Engineer: The target is Peptidase S24: MANVDNTFKAPYFSGGVSAGFPSPAEDHIHTKLDLNELLITHPSATYYVRVVGDSMLEAGIVSGDLLIVDRSIEVKNNSIVVAYVDGEFTVKRFQKIFNKVYLKPENKQYKSIEIKKDMDFEVFGVVVHAIHHFI

The starting minibinder is: SRLLDILERRAEQITEEIFELVLRDPDGREHRAEVSLAEWRELIDEVRAEEEDDEQLAPLAVFLINHGFDDYLISADGLSFEEFLDLFEANLNQ

Predicted complex (target, then binder):
């Protein structure tokens, strides 16, 4: 009888693969991995957001990336967030310093801003992963 | 204001167009970045434009964040405004 389980698991190389200096590979495959289990902690609070623009380039987030955003995670200093600012979505690093909120781009071409009382500001969620495709 | 006086005194000491800003946080870690005198004077102008003393910290915080001193600020976040100015002034008088 065919298995109706919709989860997908692929082989996982538990020994790691060096991206720089070669290292011995003792084991090839020990386990199987489901990306949903690995990447998604709170499915009912998880959203996918496509990146447009380059303001987070130095954090390794490029235009076209798919963000995994978790709305159940408490925002902390240095969290990367998707936020509404005056009706527009943005992706920035969140910083709260001396009880004031700042949004920092990770690109030197852009400047950080202070979130002031007259701004419509809301954090949509915390970015937990960025998926960059090469093909 | 005290912050403005601190910034203006440092500007008078700088003889080069680009200098290294070195700030030591309360944990003893040093933070460093190259800053132009022009950027420092822009900071002075932004601070001068703020009429309330507690609003003057925001232009400084934005300047420091933009130059990679965000961890310096985060580590100093537990200080009162006057304690922060003591720290910042001491760093500039090194």

All structures and binding effects here are computed and await experimental confirmation.

The first candidate is A61L+I65Q+D70E+L73I. Binder A61, I65 and L73 cover target I97, Y102 and K104, while binder D70 bonds to Q95 and K104. Tag it better, worse or tie.

Analyst: Predicted far worse, with no reliable placement. Polar glutamine may suit the nonpolar patch poorly, but no swap is isolated.

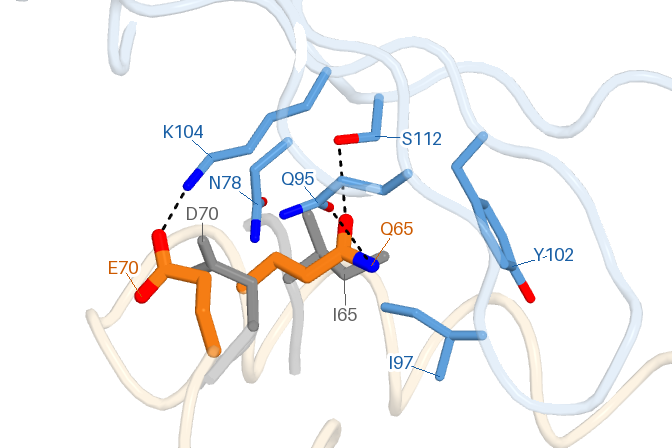
I65Q+D70E near target Q95, Y102 and K104, with old side chains gray, new ones orange and target residues blue. Here and below, any dashes link polar atoms that lie close in one sampled model; some don't hold up in repeat predictions, and the text doesn't count them.

Engineer: Binder E55 salt-bridges target K100, and loop residue L79 grazes target F98. If I introduce E55K+L79F, does binding go down?

Analyst: Yes, predicted binding drops. Binder F79 still only grazes, and K55 loses the bridge, probably repelled by target K100.

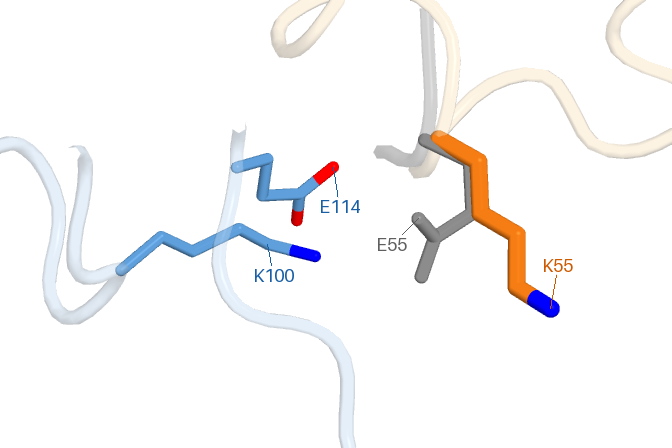
E55K near target K100 and E114.

Engineer: Would E52D+A61I+N66D+D77A disrupt binding? Binder E52 has no steady contact, A61 touches target Y102, N66 hydrogen-bonds target S112, and D77 bonds to target F98's backbone.

Analyst: No, it enhances predicted binding and becomes the running best. Binder I61 spans target I97, F98 and Y102, D66 keeps the S112 bonds, and binder E46 gains a bridge to target K111. Fuller packing and extra negative charge near K111 may outweigh the lost F98 bond.

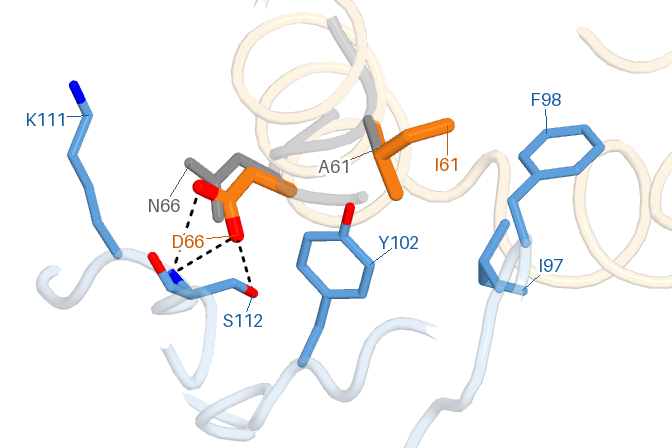
N66D+A61I near target I97, F98, Y102, K111 and S112.

Engineer: Tag A58L+I65K+D70S+I74M as better, worse or tie. Binder A58 grazes target Y102 and E114, I65 and D70 engage target Q95 and K104, and I74 touches target N77.

Analyst: Far worse in the prediction, without a dependable pose. Adding lysine while removing an acid beside target K104 plausibly creates repulsion.

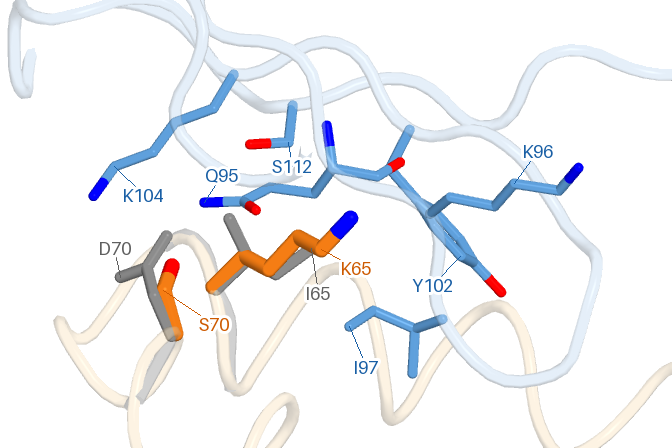
I65K+D70S, overlaid on the earlier pose, near target Q95 and K104.

Engineer: Binder E46 pairs with target K111, A58 skims target E114, V62 meets target Y102 and S112, and F84 meets target F98. Does binding fall with E46R+A58F+V62I+F84M?

Analyst: Yes, predicted binding falls sharply. Binder F58 reaches target K100 and E114, and I62 and M84 retain their partners, but R46 loses the bridge. Charge reversal or bulk at 58 could be responsible.

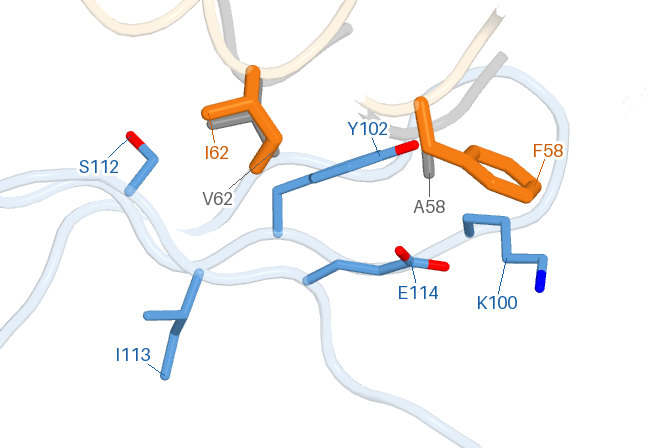
V62I+A58F near target K100, Y102 and E114.

Engineer: Would E55Q+I61V+I65V+D66E disrupt binding? Along binder helix 3, E55 bridges to target K100, both isoleucines rest on target Y102, and D66 bonds to target S112.

Analyst: Yes, severe disruption is predicted. Binder V61 keeps its contacts, but V65 touches only target K104, and the bridge and S112 bonds disappear. Valine may be too short at 65, and glutamate too long at 66.

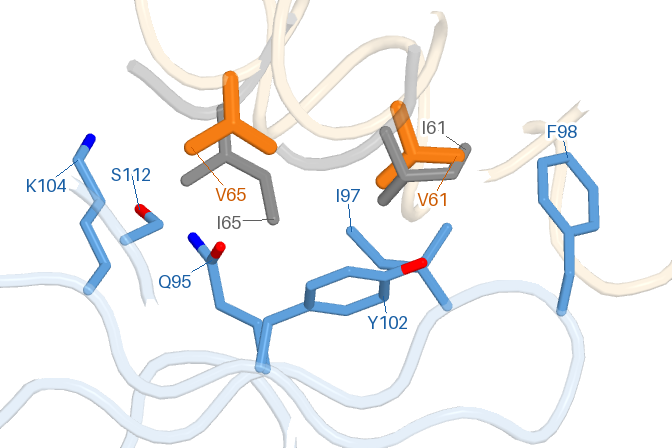
I61V+I65V near target I97, Y102 and K104.

Engineer: Better, worse or tie for E55D+I65P+I74N+F84Y? The old residues contact target K100, Y102, N77 and F98, respectively.

Analyst: Predicted far worse, with no trustworthy pose. Proline probably distorts binder helix 3, though the other swaps may contribute.

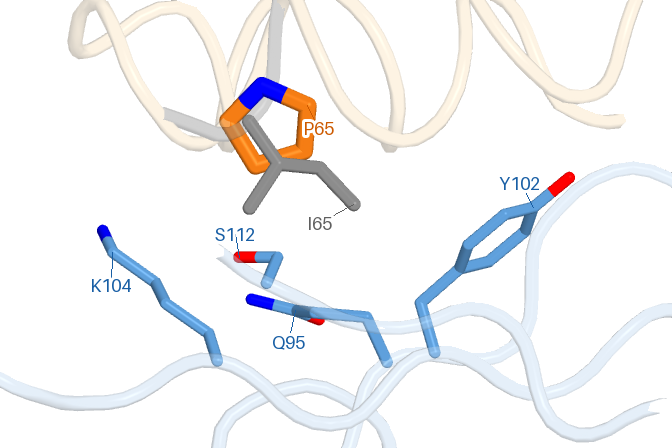
I65P, overlaid on the earlier pose, near target Q95, Y102 and K104.

Engineer: If I introduce E55N+A58S+I65M+I74V, does binding go down? Binder E55 pairs with target K100, A58 skims target E114, I65 covers target Q95, Y102 and K104, and I74 meets target N77.

Analyst: No, predicted binding holds about steady, and the running best stays. Binder N55 and S58 hydrogen-bond target K100, perhaps offsetting the lost bridge. Binder M65 still covers target Q95 and Y102, and V74 retains N77.

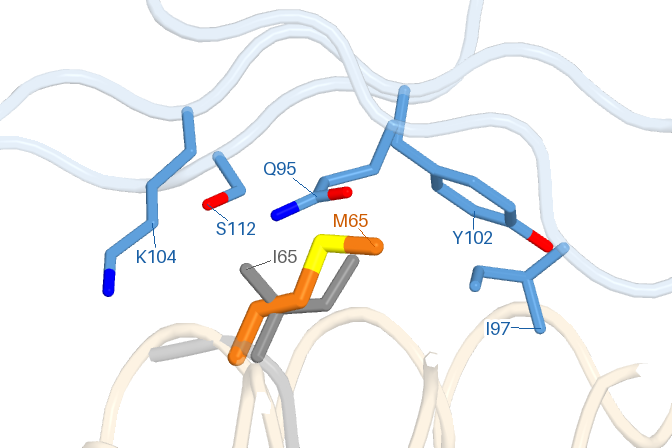
I65M near target Q95, Y102, K104 and S112.

Engineer: Binder D66 bonds to target S112's side chain and backbone, while A76 brushes target F98. Would D66A+A76L disrupt binding?

Analyst: Yes, modelled binding suffers greatly. Binder L76 now rests against target F98, but A66 has no steady contact. The lost hydrogen bonds likely matter more than the added packing.

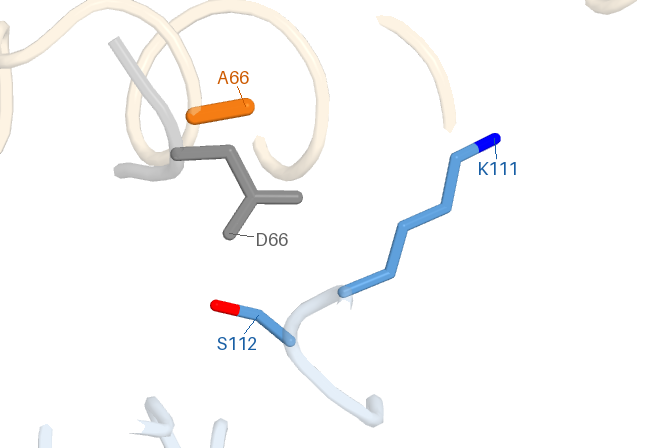
D66A near target K111 and S112.

Engineer: Tag V62M+A77D as better, worse or tie. Binder V62 touches target Y102 and S112, and A77 grazes target F98.

Analyst: Predicted better, making it the running best. Binder M62 extends across target Y102, I113 and E114, while restored D77 regains target I97 and the F98 backbone bond. Either could explain the gain, which comes despite losing binder E46's bridge.

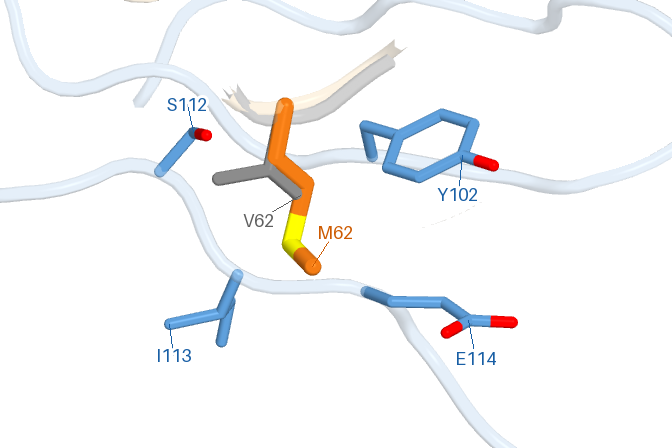
V62M near target Y102, I113 and E114.

Engineer: Does binding drop with M62R+D70N+D71N+L79P? Binder M62 covers target Y102, I113 and E114, D70 bridges to target K104, D71 bonds to target N78, and L79 brushes target F98.

Analyst: Yes, predicted binding drops. Binder R62 gains a bridge to target E114 but leaves I113, and N70 joins N71 at target N78. Losing the K104 bridge and some packing may outweigh the new pairing.

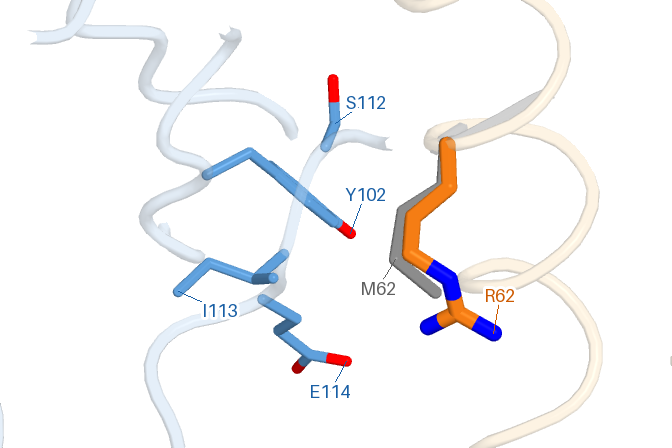
M62R near target Y102, I113 and E114.

Engineer: Would D54E+E55L+A58M+I74T disrupt binding? Binder D54 grazes target K100, E55 pairs with it, A58 skims target Y102 and E114, and I74 meets target N77.

Analyst: Yes, heavily, in the prediction. The binder sits differently, with E54 and L55 on target Y102 and M58 on target N77, Q95 and I97. The new nonpolar side chains may encourage a poorer arrangement.

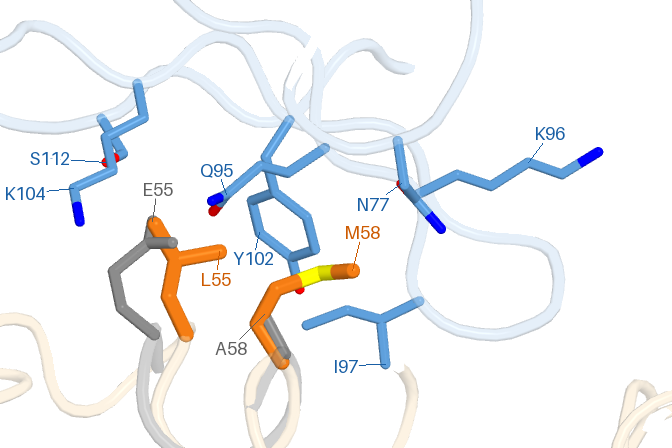
E55L+A58M near target N77, I97 and Y102, with the old binder overlaid on the new pose.

Engineer: Better, worse or tie for A58V+D71N+L73Y+I74M? Binder A58 skims target E114, while on helix 4, D71, L73 and I74 contact target N78, I97 and N77, respectively.

Analyst: Predicted far worse. Binder V58 meets target K100 and E114, Y73 bonds to target Q95, and N71 loses target N78. These contacts don't readily explain so large a drop.

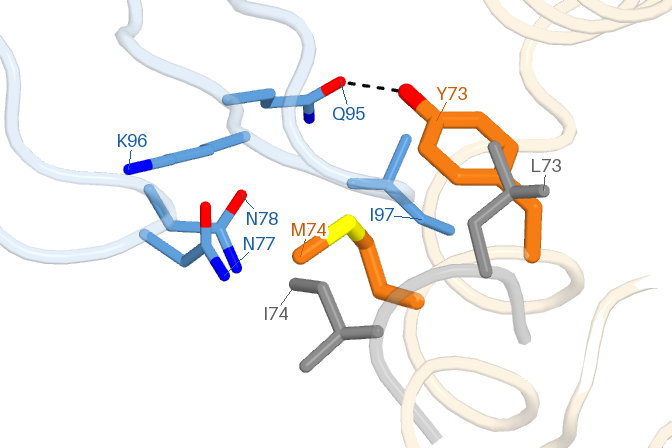
I74M+L73Y near target N77, Q95 and I97.

Engineer: If I introduce E55Q+I61A+D66E+D77E, does binding go down? Binder I61 covers target I97, F98 and Y102, and the three acids bond to target K100, S112 and F98.

Analyst: Yes, predicted binding plunges, leaving the placement uncertain. Alanine likely sacrifices packing, and longer acids may misalign the hydrogen bonds.

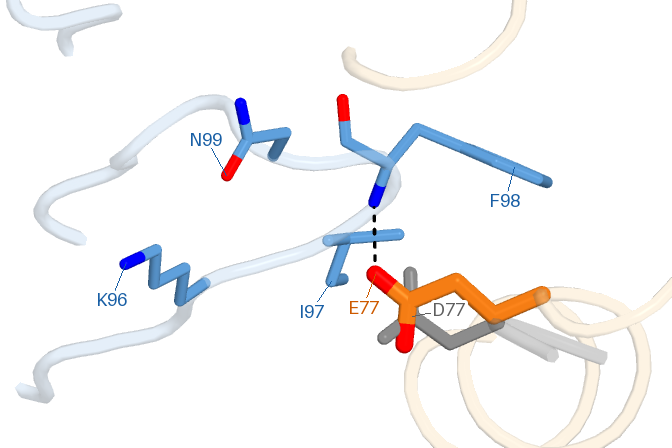
D77E near target I97 and F98.

Engineer: Would A58Y+I61W+M62L+F84I disrupt binding? Binder A58 grazes target Y102, I61 and M62 press against it, and F84 meets target F98.

Analyst: Yes, a large loss is predicted. Binder W61 touches only target F98, and Y58 meets target K100 while E55's bridge disappears. The large rings may crowd helix 3 out of its fit.

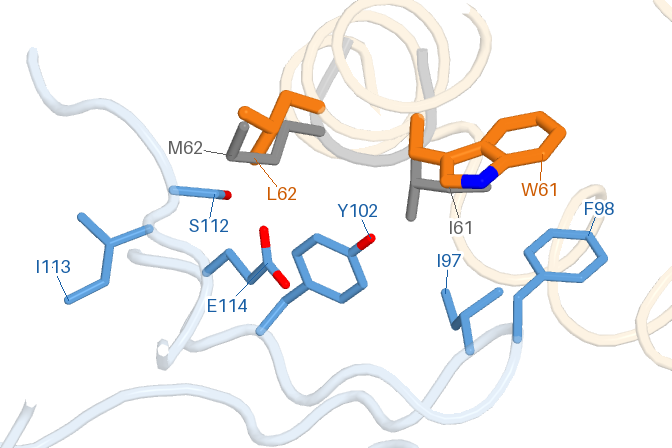
M62L+I61W near target F98, Y102 and I113.

Engineer: Tag I61Y+D71E+I74T+L79Q as better, worse or tie. Binder I61 spans target I97, F98 and Y102, D71 and I74 meet target N78 and N77, and L79 brushes target F98.

Analyst: Predicted far worse, in a changed pose. Binder Y61 loses target Y102, and the other new residues make no steady contact. Tyrosine may be too bulky here.

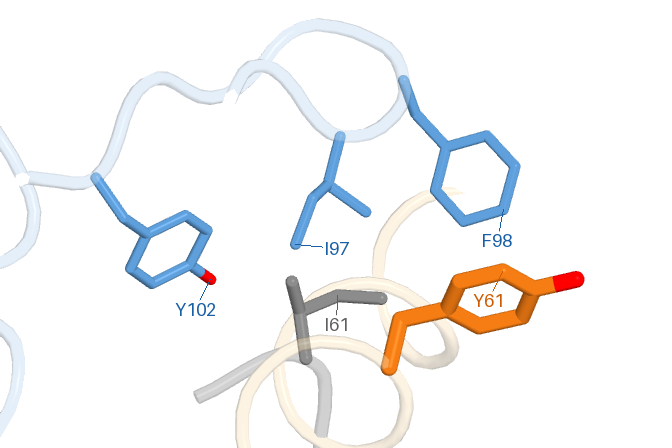
I61Y near target I97, F98 and Y102.

Engineer: Which design is best overall?

Analyst: The one carrying E52D+A61I+V62M+N66D, predicted to bind far better than the start: SRLLDILERRAEQITEEIFELVLRDPDGREHRAEVSLAEWRELIDEVRAEEDDDEQLAPLIMFLIDHGFDDYLISADGLSFEEFLDLFEANLNQ

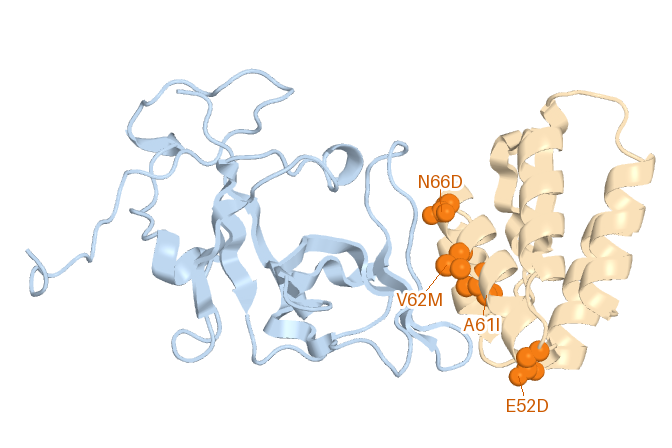
The final complex, with the target pale blue, the binder pale orange and side chains differing from the start as orange spheres.

Engineer: What does this target want from a binder?

Analyst: The predictions favor a nonpolar center over target I97, F98 and Y102, supplied by binder L57, I61, M62, I65, L73 and F84. Isoleucine suits 61, methionine's reach suits 62, and methionine also seems tolerated at 65.

Around that center they favor binder acids: E55 and D70 for target K100 and K104, and short aspartates at 66, 71 and 77 to hydrogen-bond target S112, N78 and the F98 backbone.

They argue against large rings at binder 58 or 61, polar residues or proline at 65, alanine or glutamate at 66, and positive charges facing the target's lysines. Because the swaps come in groups, each single-position preference remains an inference.